Substitutions in a nanobody against a Verrucomicrobiales metallopeptidase

Our target is a metallopeptidase family protein from Verrucomicrobiales.

Target sequence: MSPEHLENLASTVIEQTLRRLPEAIRRAAEACLIETAWMAEAVKHEPDLAEDTLGLFEGQSHEAGEFASGPGDLPRIRLFLDNLWDYAEQDRETFREEVRVTLLHELGHYLGMDEDRVEELGLG

Starting nanobody sequence: QLQLVESGGGLVQAGGSMRLSCAASRNIGYYSMGWHRQAPGKQRELVAKIIKTRTYYADSVKGRFTISRDNTKNTVYLQMNSLKVEDTAVYYCAANSLIGPGSYWGQGTQVTVSS

Predicted structure:
């Protein structure tokens, strides 16, 4: 599957996932930048990035976001499509599910949920 | 927060087999699980790693060691066959989150291979 096809598939899953969130959570998520990325490219610029990572939340949590003042403080979630595709064993429907689960997990981090709470939501 | 407890180490004769277990305190599905070892006077080295179903092995153990996981028991195993004196080390279970920054280690279990 081409990189463009994976990006389109992931973008569709992201949109659907966000639309299904409870309204309060969806509103909070609007302040978080959600991006697709490629680990093969990211590791060239980020020596501390764990190369097996499926998704990563960075930046200020939602509770701290009202005090953020610059672009570097903005919350960001990256979903690493090459790793997600490999984790899904090159299966389209598994890839869609893994994108959804990973996004929800990282949103949990943004919203200040600890790892135990995120796993209790059935996302882990 | 994730706790890892190794077991199964001990004394074994060269050529023998041993299985190590690593019990996790919670679901390990979104973790890269691995075994590392540290021989006396040497640096800790990765021995084996498993991500979902995909496995990786150090060259020194390929064909002799097998990493596996049982998600229903939140447990990772290292089956060690054809053991050599050079395999003598403390073996550590490690978990690295695939969806966050978490990195966790067990306290280790001693494996001693006698000639």
């Amino acid at each position: 599957m081409s990189p463009e096809h994976l990006e389109n598939l992931a973008s569709t899953v992201i949109e659907q996932t966000l639309r299904r969130l409870p309204e309060a959570i969806r509103r909070a998520a609007e302040a978080c930048l959600i991006e697709t990325a490629w680990m093969a490219e990211a590791v060239k610029h980020e020596p501390d990035l764990a190369e097996d990572t499926l998704g990563l939340f960075e930046g200020q949590s939602h509770e701290a976001g009202e005090f953020a003042s610059g672009p570097g403080d903005l919350p960001r979630i990256r979903l690493f499509l090459d790793n997600l595709w490999d984790y899904a064993e090159q299966d389209r429907e598994t890839f869609r599910e893994e994108v959804r689960v990973t996004l929800l997990h990282e949103l949990g981090h943004y919203l200040g949920m600890d790892e135990d709470r995120v796993e209790e939501l059935g996302l882990g | 927060q994730l706790q890892l407890v190794e077991s199964g180490g001990g004394l074994v004769q060269a050529g023998g087999s041993m299985r190590l277990s690593c019990a996790a305190s919670r679901n390990i599905g979104y973790y890269s699980m691995g075994w590392h070892r540290q021989a006396p006077g040497k640096q800790r080295e990765l021995v084996a790693k498993i991500i979902k179903t995909r496995t990786y092995y150090a060259d020194s153990v390929k064909g002799r060691f097998t990493i596996s996981r049982d998600n229903t028991k939140n447990t990772v195993y290292l089956q060690m066959n054809s053991l050599k004196v050079e395999d003598t080390a403390v073996y550590y279970c490690a978990a690295n989150s695939l969806i966050g920054p978490g990195s966790y280690w067990g306290q280790g279990t001693q494996v001693t291979v006698s000639s």

Every structure and binding outcome here is a prediction about the interface, untested by experiment.

We number each chain sequentially and call the best design so far, initially the starting nanobody, the template. The first design carries I51V and Y56T in CDR2. Ile51 rests against the target's Asp52 and Tyr87, while Tyr56 has no lasting contact. Predicted binding is about the same, so the template stays. Valine keeps both contacts and Thr56 stays clear, suggesting that position 51 can spare a carbon.

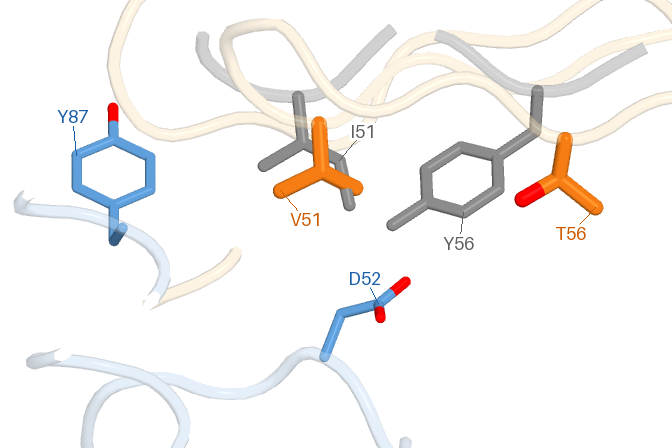
I51V and Y56T, with old side chains in gray, new ones in orange, and target residues Asp52 and Tyr87 in blue. Each close-up shows one of several predicted models, with close polar atoms joined by dashes; the text follows the consensus of the predictions, so the two can differ.

In CDR1 we try R26Y and N27S. Arg26 forms a salt bridge with target Asp116, and Asn27 grazes target Glu119. The modelled interaction is essentially unchanged. Tyr26 hydrogen-bonds to Asp116, perhaps compensating for the bridge, and Ser27 stays marginal. Neither is retained.

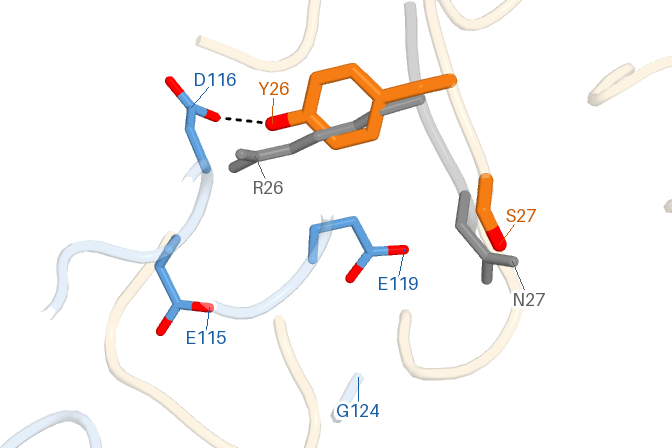
R26Y and N27S with target Glu115, Asp116 and Glu119.

N27F and R54L change that same peripheral asparagine and the CDR2 arginine that pairs with target Asp86. This design is predicted to bind far worse. It cannot be placed reliably on the target, so we can only suspect the lost charge pair.

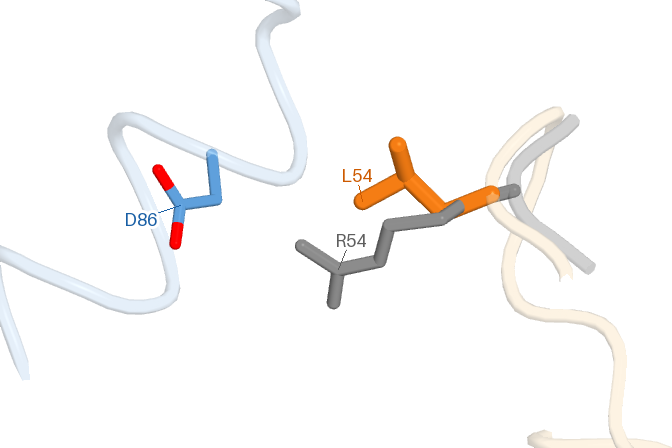
R54L with target Asp86.

Now I51V returns with P101I. Ile51 touches target Asp52 and Tyr87, while Pro101 in CDR3 has no stable partner. The pair is expected to reduce affinity. Val51 loses Tyr87, Ile101 only brushes target Leu56, and the binder's Arg26 loses its salt bridge. Since valine was tolerated earlier, removing proline's constraint on the loop may be responsible.

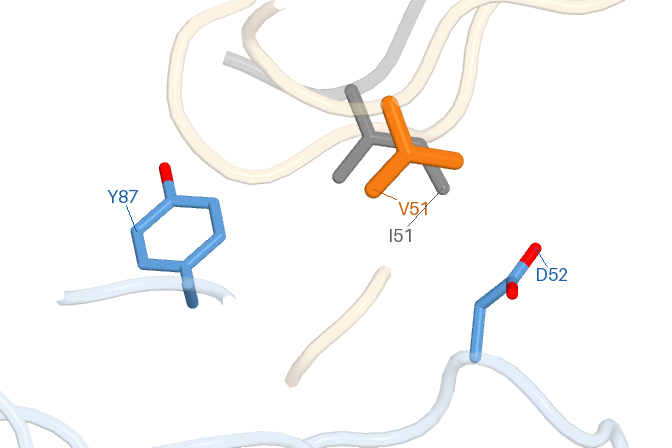
I51V with target Asp52 and Tyr87.

K49L and I51Y both alter neighbors of target Asp52, which forms a salt bridge with Lys49 and lies against Ile51. The calculation strongly disfavors this design. No dependable binding geometry emerges. Leucine cannot balance the aspartate's charge, and tyrosine may be too large here.

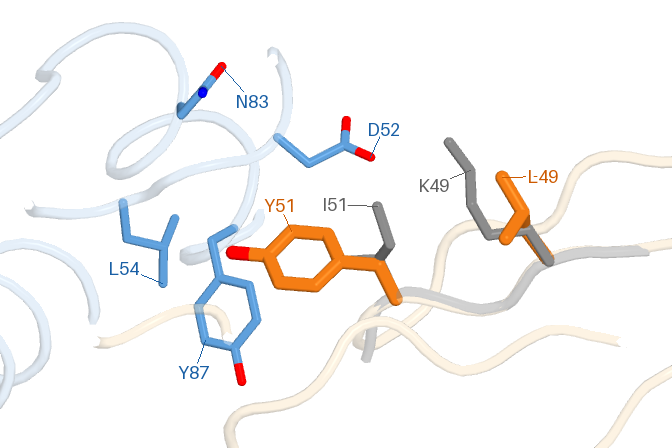
K49L and I51Y overlaid on the template's pose, with target Asp52, Leu54, Asn83 and Tyr87.

Next we combine I51Y with T53N. Ile51 sits against target Asp52 and Tyr87, and Thr53 hydrogen-bonds to target Glu89. The modelled interaction gets much weaker. The complex is again uncertain, and the shared tyrosine suggests crowding at position 51, although it is never tested alone.

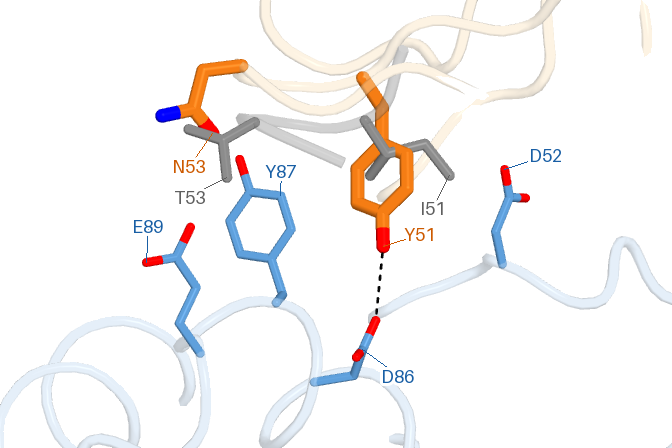
I51Y and T53N with target Asp52, Asp86, Tyr87 and Glu89.

Consider N27H with K52M. Asn27 skims target Glu119, while the binder's Lys52 lies along target Tyr87 and hydrogen-bonds to its backbone. These substitutions are predicted to diminish binding sharply. We have no trustworthy new contacts, but methionine lacks lysine's amino group, so losing that hydrogen bond is a plausible cost.

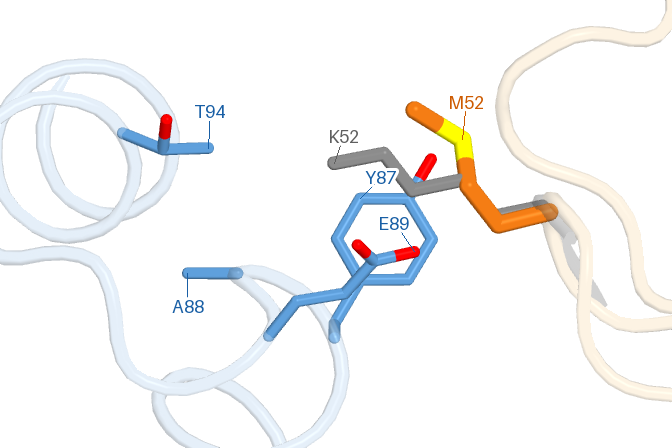
K52M with target Tyr87, Ala88, Glu89 and Thr94.

G29R and I99F change CDR1 and CDR3 together. The backbone of Gly29 hydrogen-bonds to target Tyr87, and Ile99 contacts target Leu54 and His105. The pair is expected to enhance affinity greatly, and this design becomes the template. Arg29 keeps the backbone bond and adds a salt bridge to target Glu98. Phe99 keeps isoleucine's partners and also reaches target Thr102. The charge pair, the broader ring or both could explain the gain.

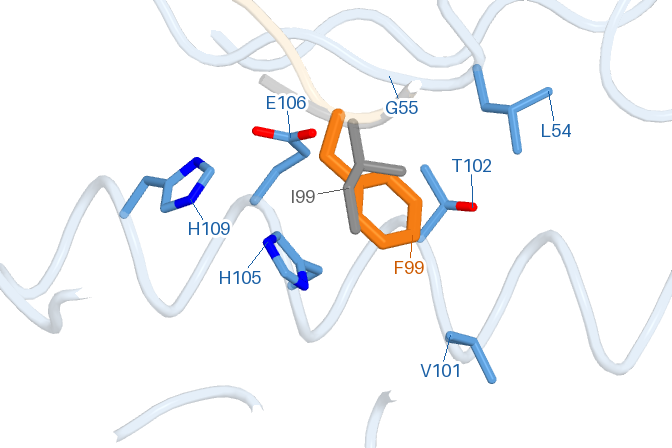
I99F with target Leu54, Thr102, His105 and their neighbors.

From there we try L98F and F99S. Leu98 nestles among target Asp52, Leu54 and Tyr87, with backbone hydrogen bonds to Leu54 and Gly55. Phe99 covers target Leu54, Thr102 and His105. The design is predicted to bind much worse, with no convincing placement. A ring at position 98 may disrupt the backbone pairing, though serine's share is unknown.

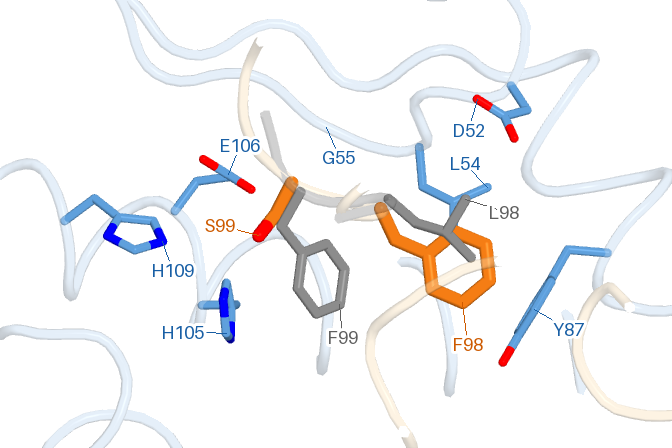
L98F and F99S with target Asp52, Leu54, Tyr87 and His105.

Now take R26K and K52I. Arg26 bridges to target Asp116 and leans on Glu115 and Glu119, while Lys52 bonds to the backbone of target Tyr87. The modelled interaction gets weaker. Lys26 pairs with both Asp116 and Glu119, whereas Ile52 touches Tyr87 without the hydrogen bond. As with methionine, that missing bond seems the likelier cause.

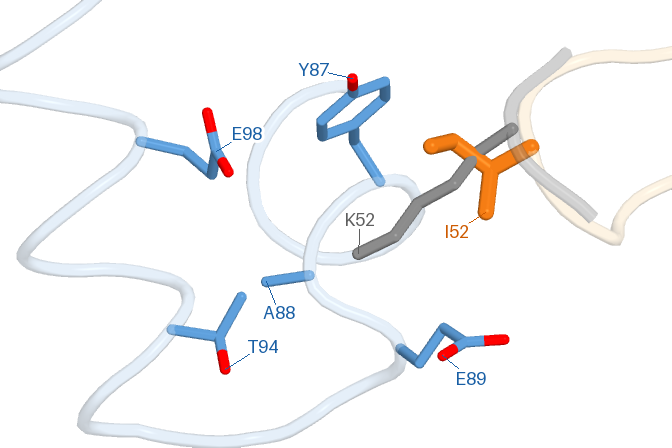
K52I with target Tyr87, Ala88 and Glu89.

R29L and F99I replace the arginine paired with target Glu98 and the ring reaching target Thr102. This is expected to reduce affinity substantially. Leu29 keeps only the backbone bond to target Tyr87, and Ile99 touches just Leu54 and His105 on the target. The contacts gained with G29R and I99F are gone, which probably explains the drop.

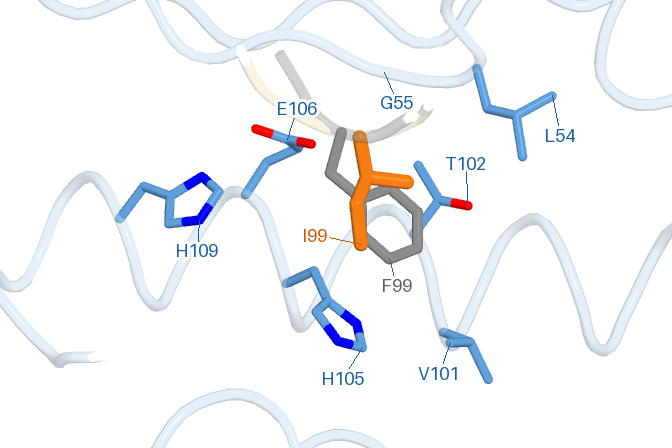
F99I with target Leu54, Thr102 and His105.

With Y31R and G100L, we change a CDR1 tyrosine that has no persistent contact and a CDR3 glycine that pairs, backbone to backbone, with target Gly55. The design is heavily disfavored by the calculation. Its binding mode is unresolved, but a side chain at position 100 may obstruct the close approach to the target's strand.

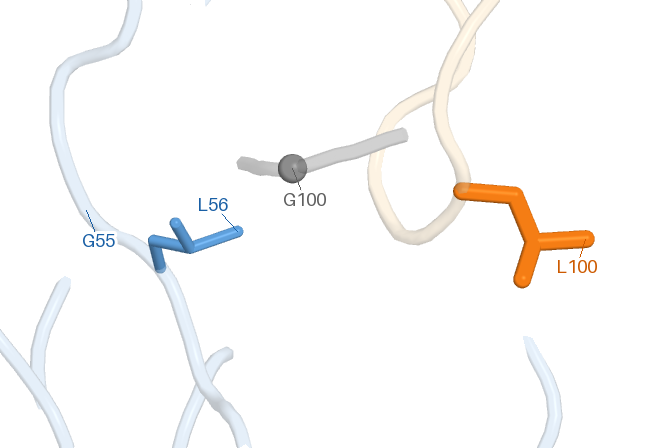
G100L superimposed on the template's pose, with target Gly55 and Leu56.

Next come S32D and R54A. Ser32 in CDR1 lightly touches target Asp52, and Arg54 pairs with target Asp86. The substitutions are predicted to diminish binding. Asp32 puts negative charge beside Asp52, Ala54 has no regular partner, and the binder's Lys49 loses its bridge to Asp52. Both changes probably make the nanobody a poorer match for this acidic patch.

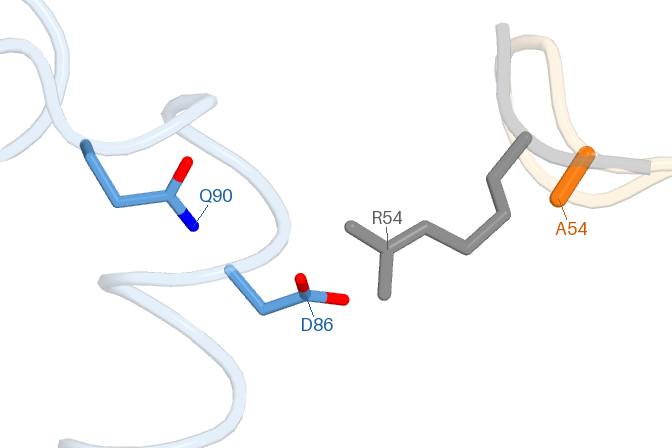
R54A with target Asp86 and Gln90.

We turn to N27T and F99K. In this template the Asn27 backbone bonds to target Glu119, and Phe99 meets target Leu54, Thr102 and His105. The design is predicted to bind worse. Thr27 loses its bond and merely grazes target Gly124, while Lys99 keeps Thr102 and His105 but leaves Leu54. The lost bond or the cost of partly burying a charge could be responsible.

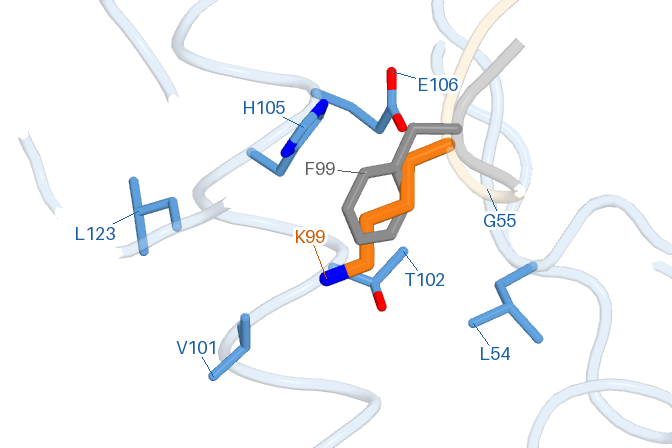
F99K with target Leu54, Thr102, His105 and Glu106.

L98H and F99L revisit the leucine among target Asp52, Leu54 and Tyr87, and the phenylalanine against target His105. The modelled interaction becomes far weaker, leaving no reliable structure to inspect. Histidine's polar ring may fit poorly in the space that Leu98 fills.

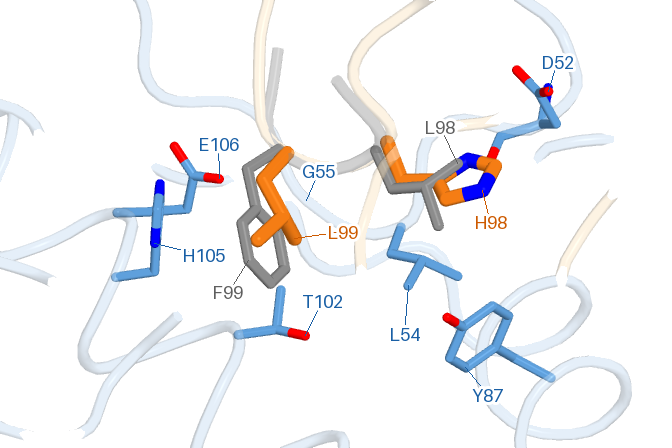
L98H and F99L with target Asp52, Leu54, Tyr87 and His105.

What about R29H with F99N? Arg29 bridges to target Glu98, and Phe99 spans target Leu54, Thr102 and His105. Expected affinity hardly changes, and the template stays. His29 loses the bridge but keeps its backbone bond to target Tyr87 and gains a further hydrogen bond there. Asn99 touches only His105, and the binder's Leu98 loses its bond to target Gly55. The new bond may compensate, but the contacts do not fully explain this tolerance.

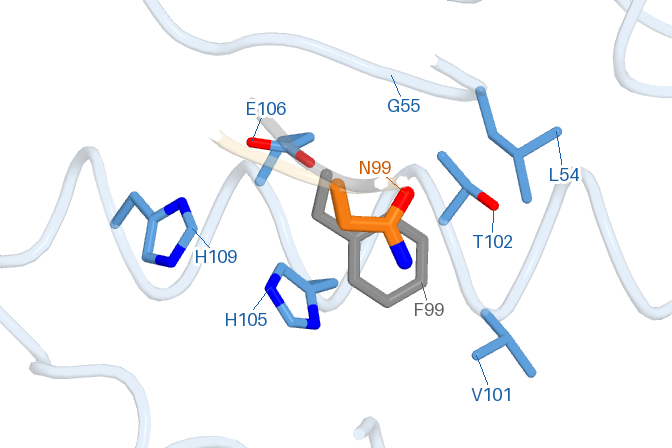
F99N with target Leu54, Gly55, Thr102 and His105.

R54N and F99Y alter the arginine paired with target Asp86 and the ring lying on target Leu54, Thr102 and His105. The calculation disfavors this design. Tyr99 keeps those partners, but Asn54 scarcely reaches Asp86. Elsewhere, the binder's Ser32 gains a hydrogen bond to target Asp52 and its Lys49 a bridge to target Glu51, while its Tyr30 loses target Tyr87 and Glu98. The losses apparently outweigh the gains.

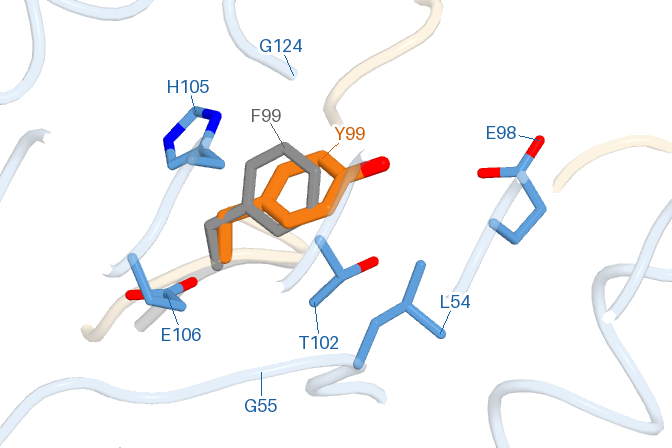
F99Y with target Leu54, Glu98, Thr102 and His105.

Now we try S32A and I51T. Ser32 just brushes target Asp52, and Ile51 contacts both that aspartate and target Tyr87. The pair is predicted to boost binding, and both substitutions enter the template. Ala32 remains marginal, and Thr51 touches only Asp52. The binder's Thr53 moves its hydrogen bond from target Glu89 to Asp86 and settles against Tyr87 and Glu89, while Phe99 leaves target Leu54. A smaller, more polar residue at position 51 may let CDR2 seat better, although alanine could contribute too.

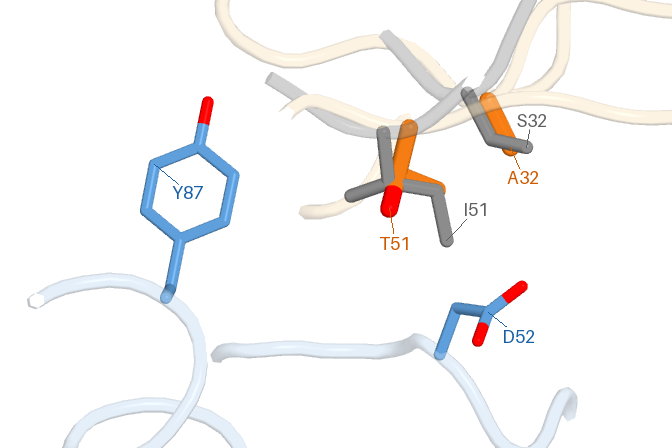
S32A and I51T with target Asp52 and Tyr87.

Then we take R54S and L98I. Arg54 now bridges to target Asp52 and Asp86 and hydrogen-bonds to Asn83, while Leu98 still pairs with the backbone of target Leu54 and Gly55. The design is predicted to bind far worse. No credible complex results. Serine cannot replace the charge network, and isoleucine's branch near the backbone may disturb the pairing.

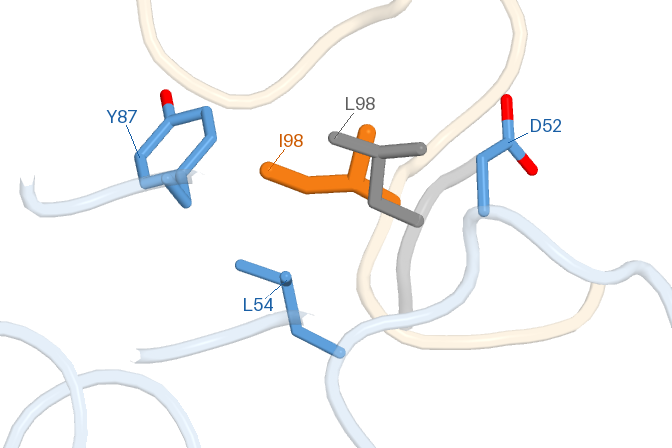
L98I with target Asp52, Leu54 and Tyr87.

The best design overall therefore carries G29R, S32A, I51T and I99F. Its interface is modelled with confidence, and it is predicted to bind far better than the starting nanobody.

Final sequence: QLQLVESGGGLVQAGGSMRLSCAASRNIRYYAMGWHRQAPGKQRELVAKITKTRTYYADSVKGRFTISRDNTKNTVYLQMNSLKVEDTAVYYCAANSLFGPGSYWGQGTQVTVSS

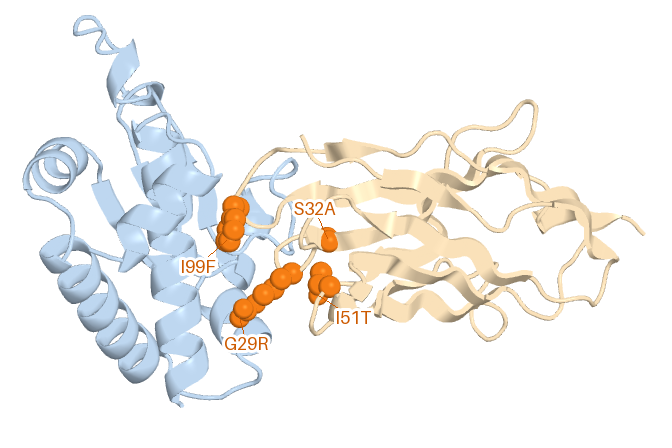
The whole final complex, with the target in pale blue, the binder in pale orange and the substituted side chains as orange spheres.

So what does this target want? The predictions favor positive charge facing its acidic patch, with binder Lys49 and Arg54 meeting target Asp52, and Arg54 also meeting Asp86. They favor surrounding target Tyr87 with the binder's Tyr30, Lys52, Thr53 and Leu98, the lysine donating a hydrogen bond to its backbone. In CDR3, they favor keeping Leu98 and Gly100, whose backbones pair with the target's around Gly55.

At binder positions 29 and 99, the calculation favors arginine reaching target Glu98 together with phenylalanine against target Thr102 and His105. Histidine with asparagine does about as well, so neither the salt bridge nor the phenyl ring appears indispensable. Beside target Asp52, it favors the compact pair Ala32 and Thr51.

The predictions argue against acid at binder position 32, tyrosine at 51, bulk at 100, and replacing Lys52, Arg54 or Leu98. Because every design changes two residues at once, each of these preferences remains an inference.